# Refining a minibinder against a Slackia kinase domain-containing protein

The target is a protein kinase domain-containing protein from Slackia, possibly a single domain of it: MFSDDSSDSAPCALKVFSMREDSYTEWDMLVAHEDDLTVPSPYAVGLVEHGGVQRWAMLMEFVEGTSLSELMEDVRRRTGHGMFLEDALLIMAPIVRFAANCCHSRRVDVHRNIKPSNIVIDVNRATRLLDFGIASNARGGCC

The starting design is a 73-residue minibinder: SSGTYAVTRAEARAMIARALRRQRGPDDTEPSAPVEAYDEDRGRYVPARVDYETGYVLDEDGRELPLKYPRQQ

Here is the predicted structure of the unmutated complex.
Amino acid sequence: MFSDDSSDSAPCALKVFSMREDSYTEWDMLVAHEDDLTVPSPYAVGLVEHGGVQRWAMLMEFVEGTSLSELMEDVRRRTGHGMFLEDALLIMAPIVRFAANCCHSRRVDVHRNIKPSNIVIDVNRATRLLDFGIASNARGGCC
Amino acid sequence: SSGTYAVTRAEARAMIARALRRQRGPDDTEPSAPVEAYDEDRGRYVPARVDYETGYVLDEDGRELPLKYPRQQ
């Protein structure tokens, strides 16, 4: 079997969980939204051996870019003021659209995980939401 | 969540294969483990096998499926 060496060195993101239920809950949510570029593409969920022990884990797309936290600090450092509202609104628009889509599906309380450290502006300047949050509550209202 | 790490695809395959080998019965000489793997073209999980040495996931026709970790029991 021949493999592409560049494919073998390509990065993935490995997220480690304490509980099986948390890993599968987040997996199911990413799969349900896999055609939405705002969230990482899900690759695998299950047990892996990491550091000599088995852990519940999820493999997903590695998103290269700058966190919104870092960007906000960088803007302040370079200019002496906070990010302009117009720029903030442009960055957040895909997140708001994603959250609205989740509310229509009645699947998760996504807004609890929307924070600057969970948001990345990728190398193509797209806004990505990385830490999707654990939906231990499968019913209920709008997101 | 507890943490997110960058790993290579090769590392990911090795981690999966090692986990499955640890679940292998002592009398099992098969070179691969049966799993269900997500087939993006079909939009569902299909029967597949994970090669214990390489971590590659192959469907029944020998086609490599993406690194979607098969669901476990």

The binder's first strand pairs with the target's backbone at C12 and L14. Its first helix runs from target D8 to target E49 and Q54, and its last strand meets target Y43. Below, residues belong to the binder unless marked as the target's. All structures and binding outcomes here are computed predictions, not measurements.

1. Q: T4 rests against target K15. Does T4D improve binding? A: No, predicted binding is about the same, and T4 stays. Aspartate keeps the contact but forms no salt bridge, despite the neighboring positive charge.

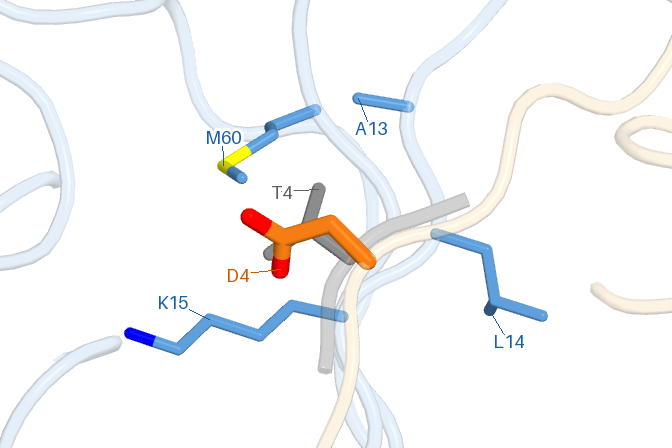
T4D beside target L14 and K15, with the old side chain gray, the new one orange and target residues blue. Dashes in these pictures mark polar contacts in a single prediction; a bond that most other predictions lack is treated as absent in the text.

2. Q: R9, in the first helix, touches target D8, A10 and C12. What is R9M likely to do to binding? A: Likely enhance it, making this the best design so far. Methionine keeps those contacts, including the backbone hydrogen bonds, and adds target Y43. A flexible, nonpolar chain probably suits this partly hydrophobic spot.

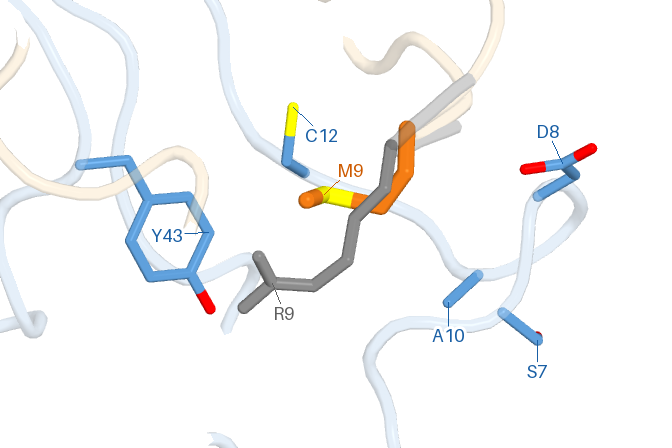
R9M among target D8, A10, C12 and Y43.

3. Q: K68, in the last strand, lies against target Y43. Would K68R disrupt binding? A: Yes, predicted binding weakens, so K68 stays. Arginine makes a salt bridge to target E34, but Y69 leaves target W27 and R18 loses its hydrogen bond to target E49's backbone, perhaps outweighing the gain.

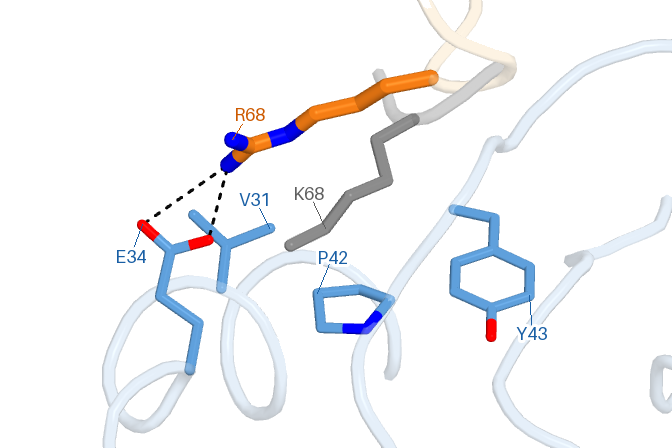
K68R near target E34 and Y43.

4. Q: G3, in a loop, hydrogen-bonds to target V16. Is G3E an improvement? A: No, modelled binding is neither better nor worse, and G3 remains. The bond joins backbone to backbone, and glutamate preserves it without adding anything.

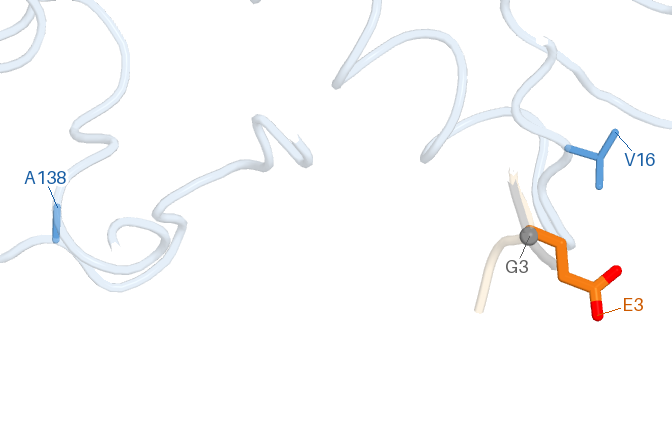
G3E near target V16 and A138.

5. Q: V7 touches target C12 and L14, while Y69 contacts target W27, V31, E34 and P42. How is V7L/Y69A likely to affect binding? A: Likely diminish it, so neither is kept. Backbone pairing survives, but leucine loses its packing against target C12, and alanine retains only target W27 of those partners. Losing the ring plausibly hurts, though either replacement could be responsible.

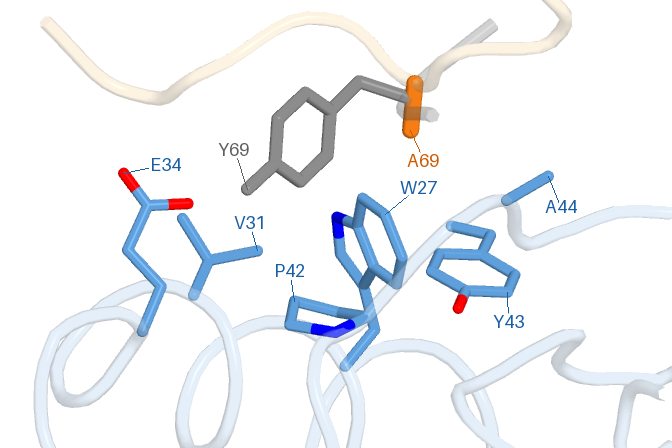
Y69A facing target W27, V31, E34 and P42.

6. Q: R22 forms a salt bridge with target E49, and P70 touches target A44. Would R22I/P70A disrupt binding? A: No, predicted binding looks undisturbed, and the best design so far stands. Isoleucine gives up the bridge, while alanine gains backbone hydrogen bonds to target Y43 and V45. The effects may cancel.

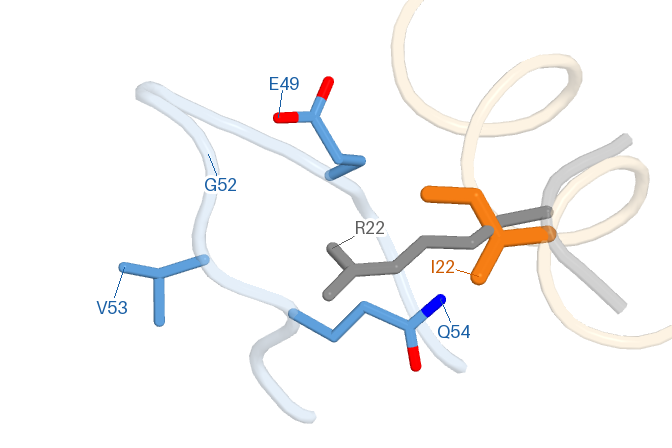
R22I beside target E49, G52 and Q54.

7. Q: Loop residue E40 hydrogen-bonds to the backbone of target M1. Does E40R improve binding? A: No, the prediction is about level, and E40 stays. Arginine finds no lasting partner, suggesting the original bond matters little.

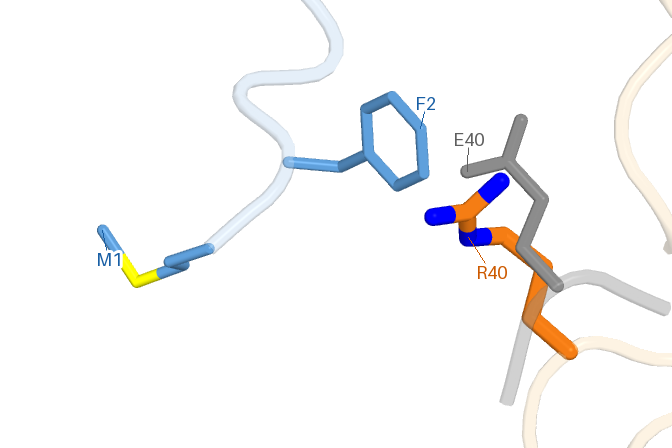
E40R near target M1 and F2.

8. Q: R13, in the first helix, pairs its charge with target D8. What is R13Y likely to do to binding? A: Likely diminish it greatly, so R13 stays. This candidate cannot be placed reliably on the target, leaving its contacts unknown. Neutral tyrosine cannot form the salt bridge, a plausible cause.

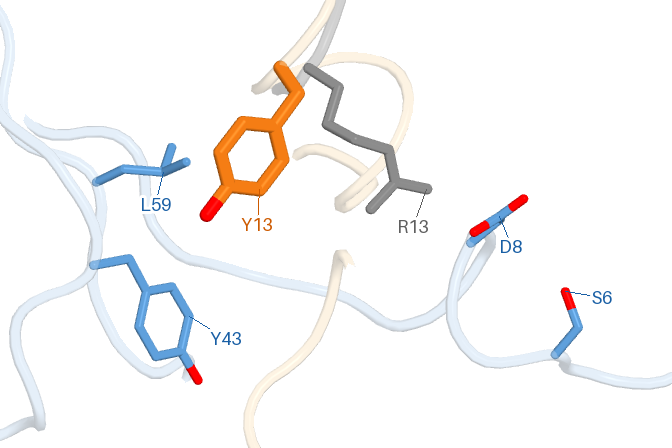
R13Y with target D8, Y43 and L59.

9. Q: Y45, in the third strand, only grazes target W27. Would Y45S disrupt binding? A: Yes, modelled binding suffers, and Y45 stays. Serine hydrogen-bonds to target W27 and touches target V31, but the binder shifts, losing contacts with target C12 and E49. That shift may be the cost.

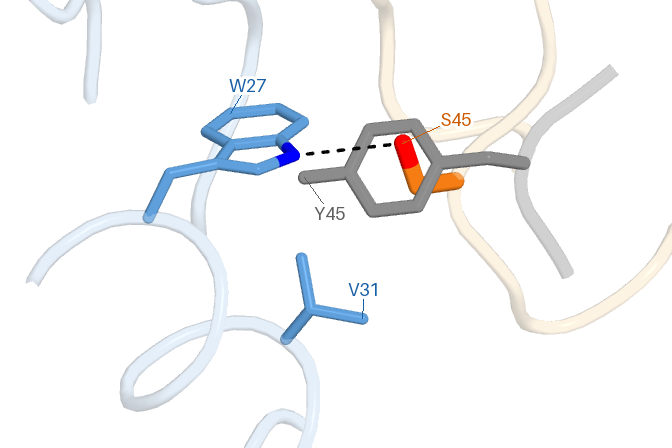
Y45S near target W27 and V31, with the old binder laid onto the new pose.

10. Q: V7 sits against target C12 and L14, and Y45 brushes target W27. Is V7S/Y45F an improvement? A: No, it is a large predicted regression and is dropped. No dependable bound structure emerges. Polar serine may suit that hydrophobic patch poorly, but its effect cannot be separated from Y45F's.

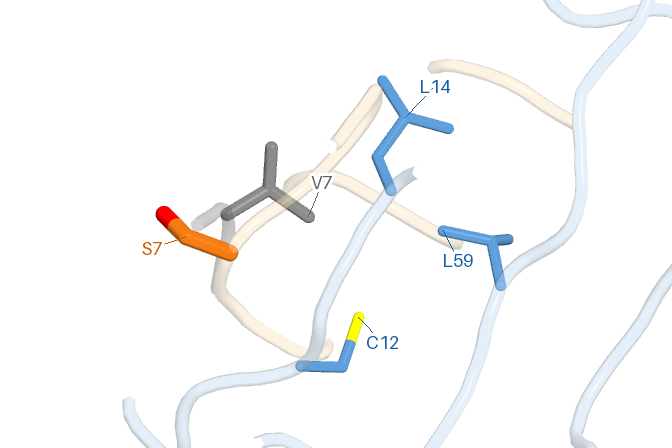
V7S near target C12, L14 and L59, with the candidate laid onto the earlier design's pose.

11. Q: Loop residue P66 leans on target F2. What should P66R do to binding? A: Likely weaken it, so P66 remains. Arginine forms a salt bridge with target D4, but the binder moves, and its helix loses contacts with target E49, G52 and L59. The bridge apparently cannot compensate.

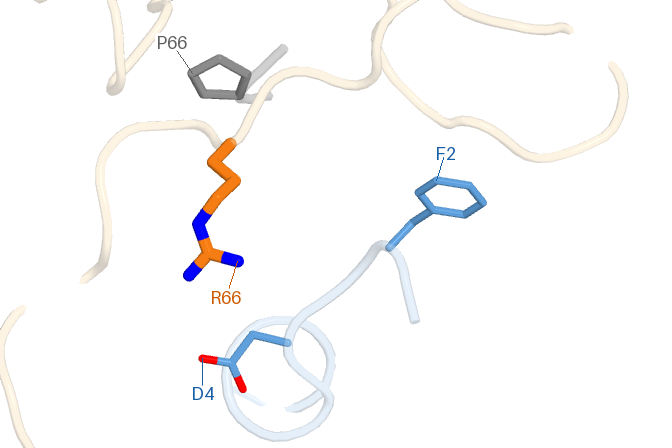
P66R beside target F2 and D4.

12. Q: A6, in the first strand, touches target F62, while loop residue L65 has no stable partner. Would A6R/L65R disrupt binding? A: No, it enhances predicted binding, and both carry forward. R6 spans target P11 and F62, while R65 stays free. Elsewhere, Y45 hydrogen-bonds to target W27. Broader packing may help, though neither replacement is tested alone.

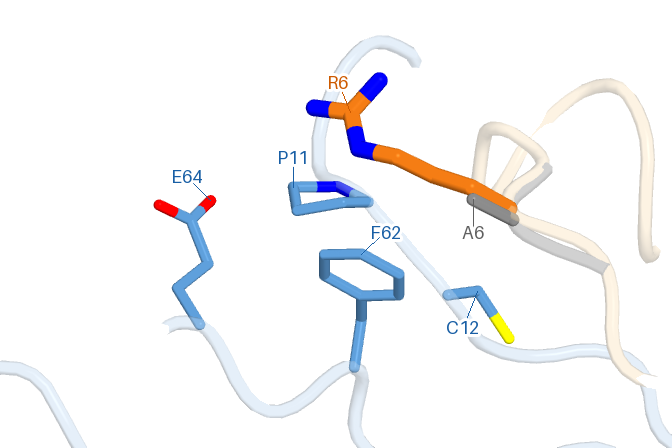
A6R beside target P11, F62 and E64.

13. Q: Y56 makes no lasting contact, and R71, in the last strand, touches target Y24. Does Y56E/R71W improve binding? A: No, predicted binding declines, and both are discarded. Neither new residue engages the target, the binder shifts, and Y69 loses its hydrogen bond to target E34. These losses may explain the decline.

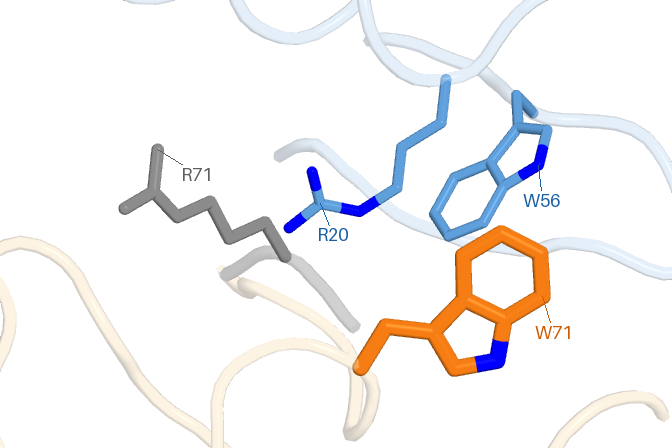
R71W near target R20 and W56, with the old binder laid onto the new pose.

14. Q: M9 nestles among target F2, D8, A10, C12 and Y43, while R13 contacts target F2 and D8. What is M9W/R13F likely to do to binding? A: Likely diminish it, so neither is adopted. Tryptophan trades target F2 for target L59, and phenylalanine finds no partner. The missing salt bridge fits the R13Y result, though tryptophan's bulk may contribute.

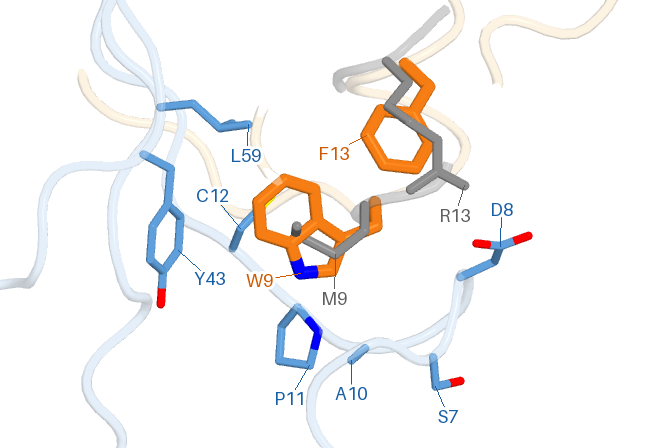
M9W/R13F among target D8, C12, Y43 and L59.

15. Q: P70 touches target F2 and A44 and pairs with target V45's backbone. Would P70Q disrupt binding? A: No, modelled binding strengthens, giving a new best design so far. Glutamine loses target F2 but adds a backbone hydrogen bond to target Y43. Unlike proline, it has a backbone NH to donate, which probably helps. Alanine made the same bond in candidate 6, where R22I may have masked a benefit.

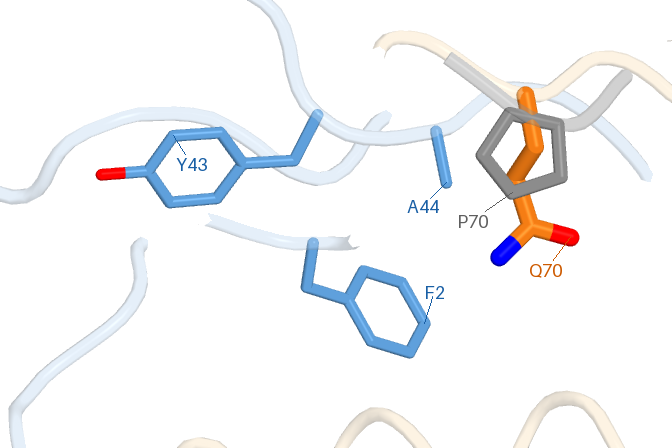
P70Q beside target F2, Y43 and A44.

16. Q: Loop residues E64 and L67 both lack stable target contacts. Is E64P/L67F an improvement? A: Yes, a predicted improvement, and both are kept. P64 meets target S3, while F67 stays unengaged. Elsewhere, Y56 reaches target S3 and D4. Proline may steady the loop, but the credit belongs to the pair.

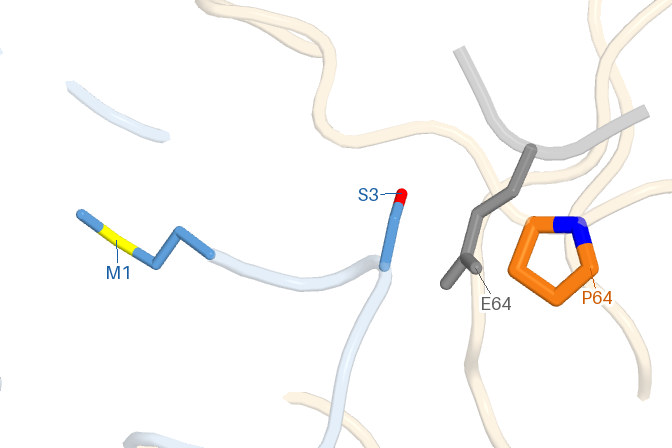
E64P near target M1 and S3.

17. Q: Y69 lies against target W27, V31 and P42 and hydrogen-bonds to target E34. How is Y69W likely to affect binding? A: Likely reduce it, so Y69 stays. Tryptophan gains backbone pairing with target Y43 but loses target V31 and the bond to target E34. Tyrosine's size and hydroxyl seem a better match.

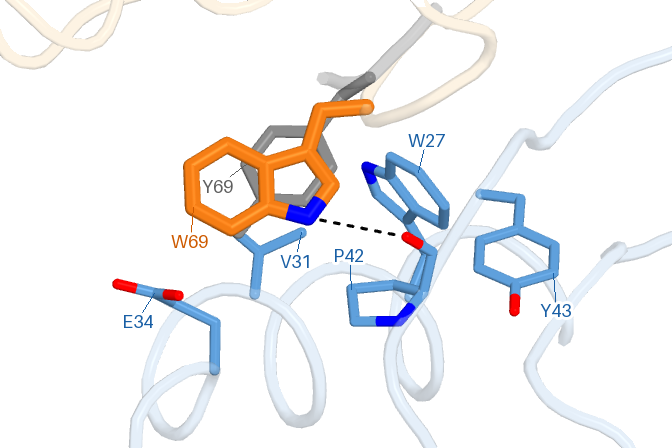
Y69W among target W27, V31, E34 and P42.

18. Q: Y5, in the first strand, covers target L14, V16 and H50. Would Y5Q disrupt binding? A: No, computed binding looks undisturbed, though Y5 is retained. Glutamine preserves the strand pairing and hydrogen-bonds to target H50, perhaps offsetting the lost packing.

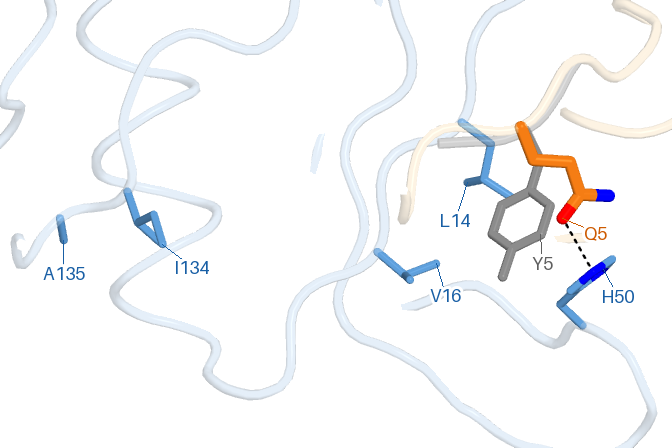
Y5Q beside target L14, V16 and H50.

19. Q: R13 touches target F2 and bridges to target D8. Does R13L improve binding? A: No, predicted binding falls sharply, and R13 stays. Leucine holds neither contact, and M9 loses some packing. As with tyrosine and phenylalanine here, the missing positive charge is the likely problem.

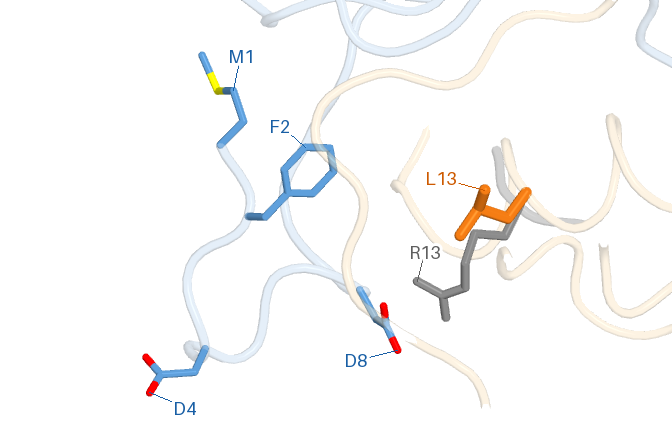
R13L near target F2, D4 and D8.

The best design overall is candidate 16, carrying A6R/R9M/E64P/L65R/L67F/P70Q. Its interface is confidently modelled, and it is predicted to bind far better than the starting design.

Its sequence is: SSGTYRVTMAEARAMIARALRRQRGPDDTEPSAPVEAYDEDRGRYVPARVDYETGYVLDEDGRPRPFKYQRQQ

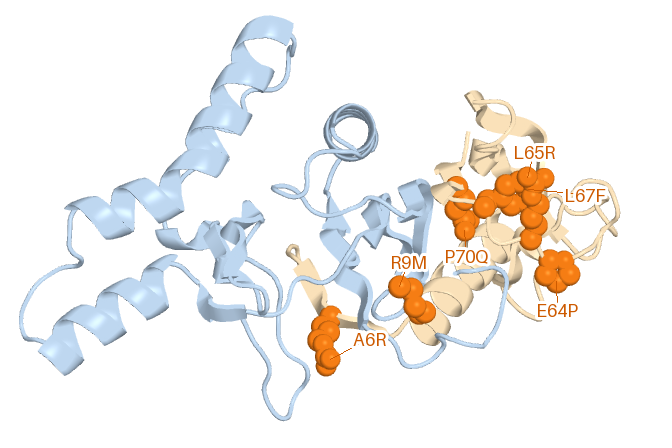
The final complex, with the target pale blue, the binder pale orange and side chains that differ from the start as orange spheres.

The predictions favor a binder that pairs backbones with the target at both ends: positions 5 and 7 with target L14 and C12, and positions 70 and 72 with target Y43 and V45. Glutamine suits position 70 better than proline, while position 5 accepts tyrosine or glutamine. Between these strands, the helix lays nonpolar M15, I16 and A19 over target L14, L47, V48 and L59.

Among side chains, they favor flexible, nonpolar methionine at 9, positively charged arginine at 13 opposite target D8, and tyrosine at 69 to meet both target W27 and E34. A6R/L65R and E64P/L67F help as pairs. Keeping V7 looks prudent, although it is never replaced alone. The predictions argue against removing the charge at 13, and against replacements such as Y45S or P66R that gain a local bond while shifting the binder off its other contacts.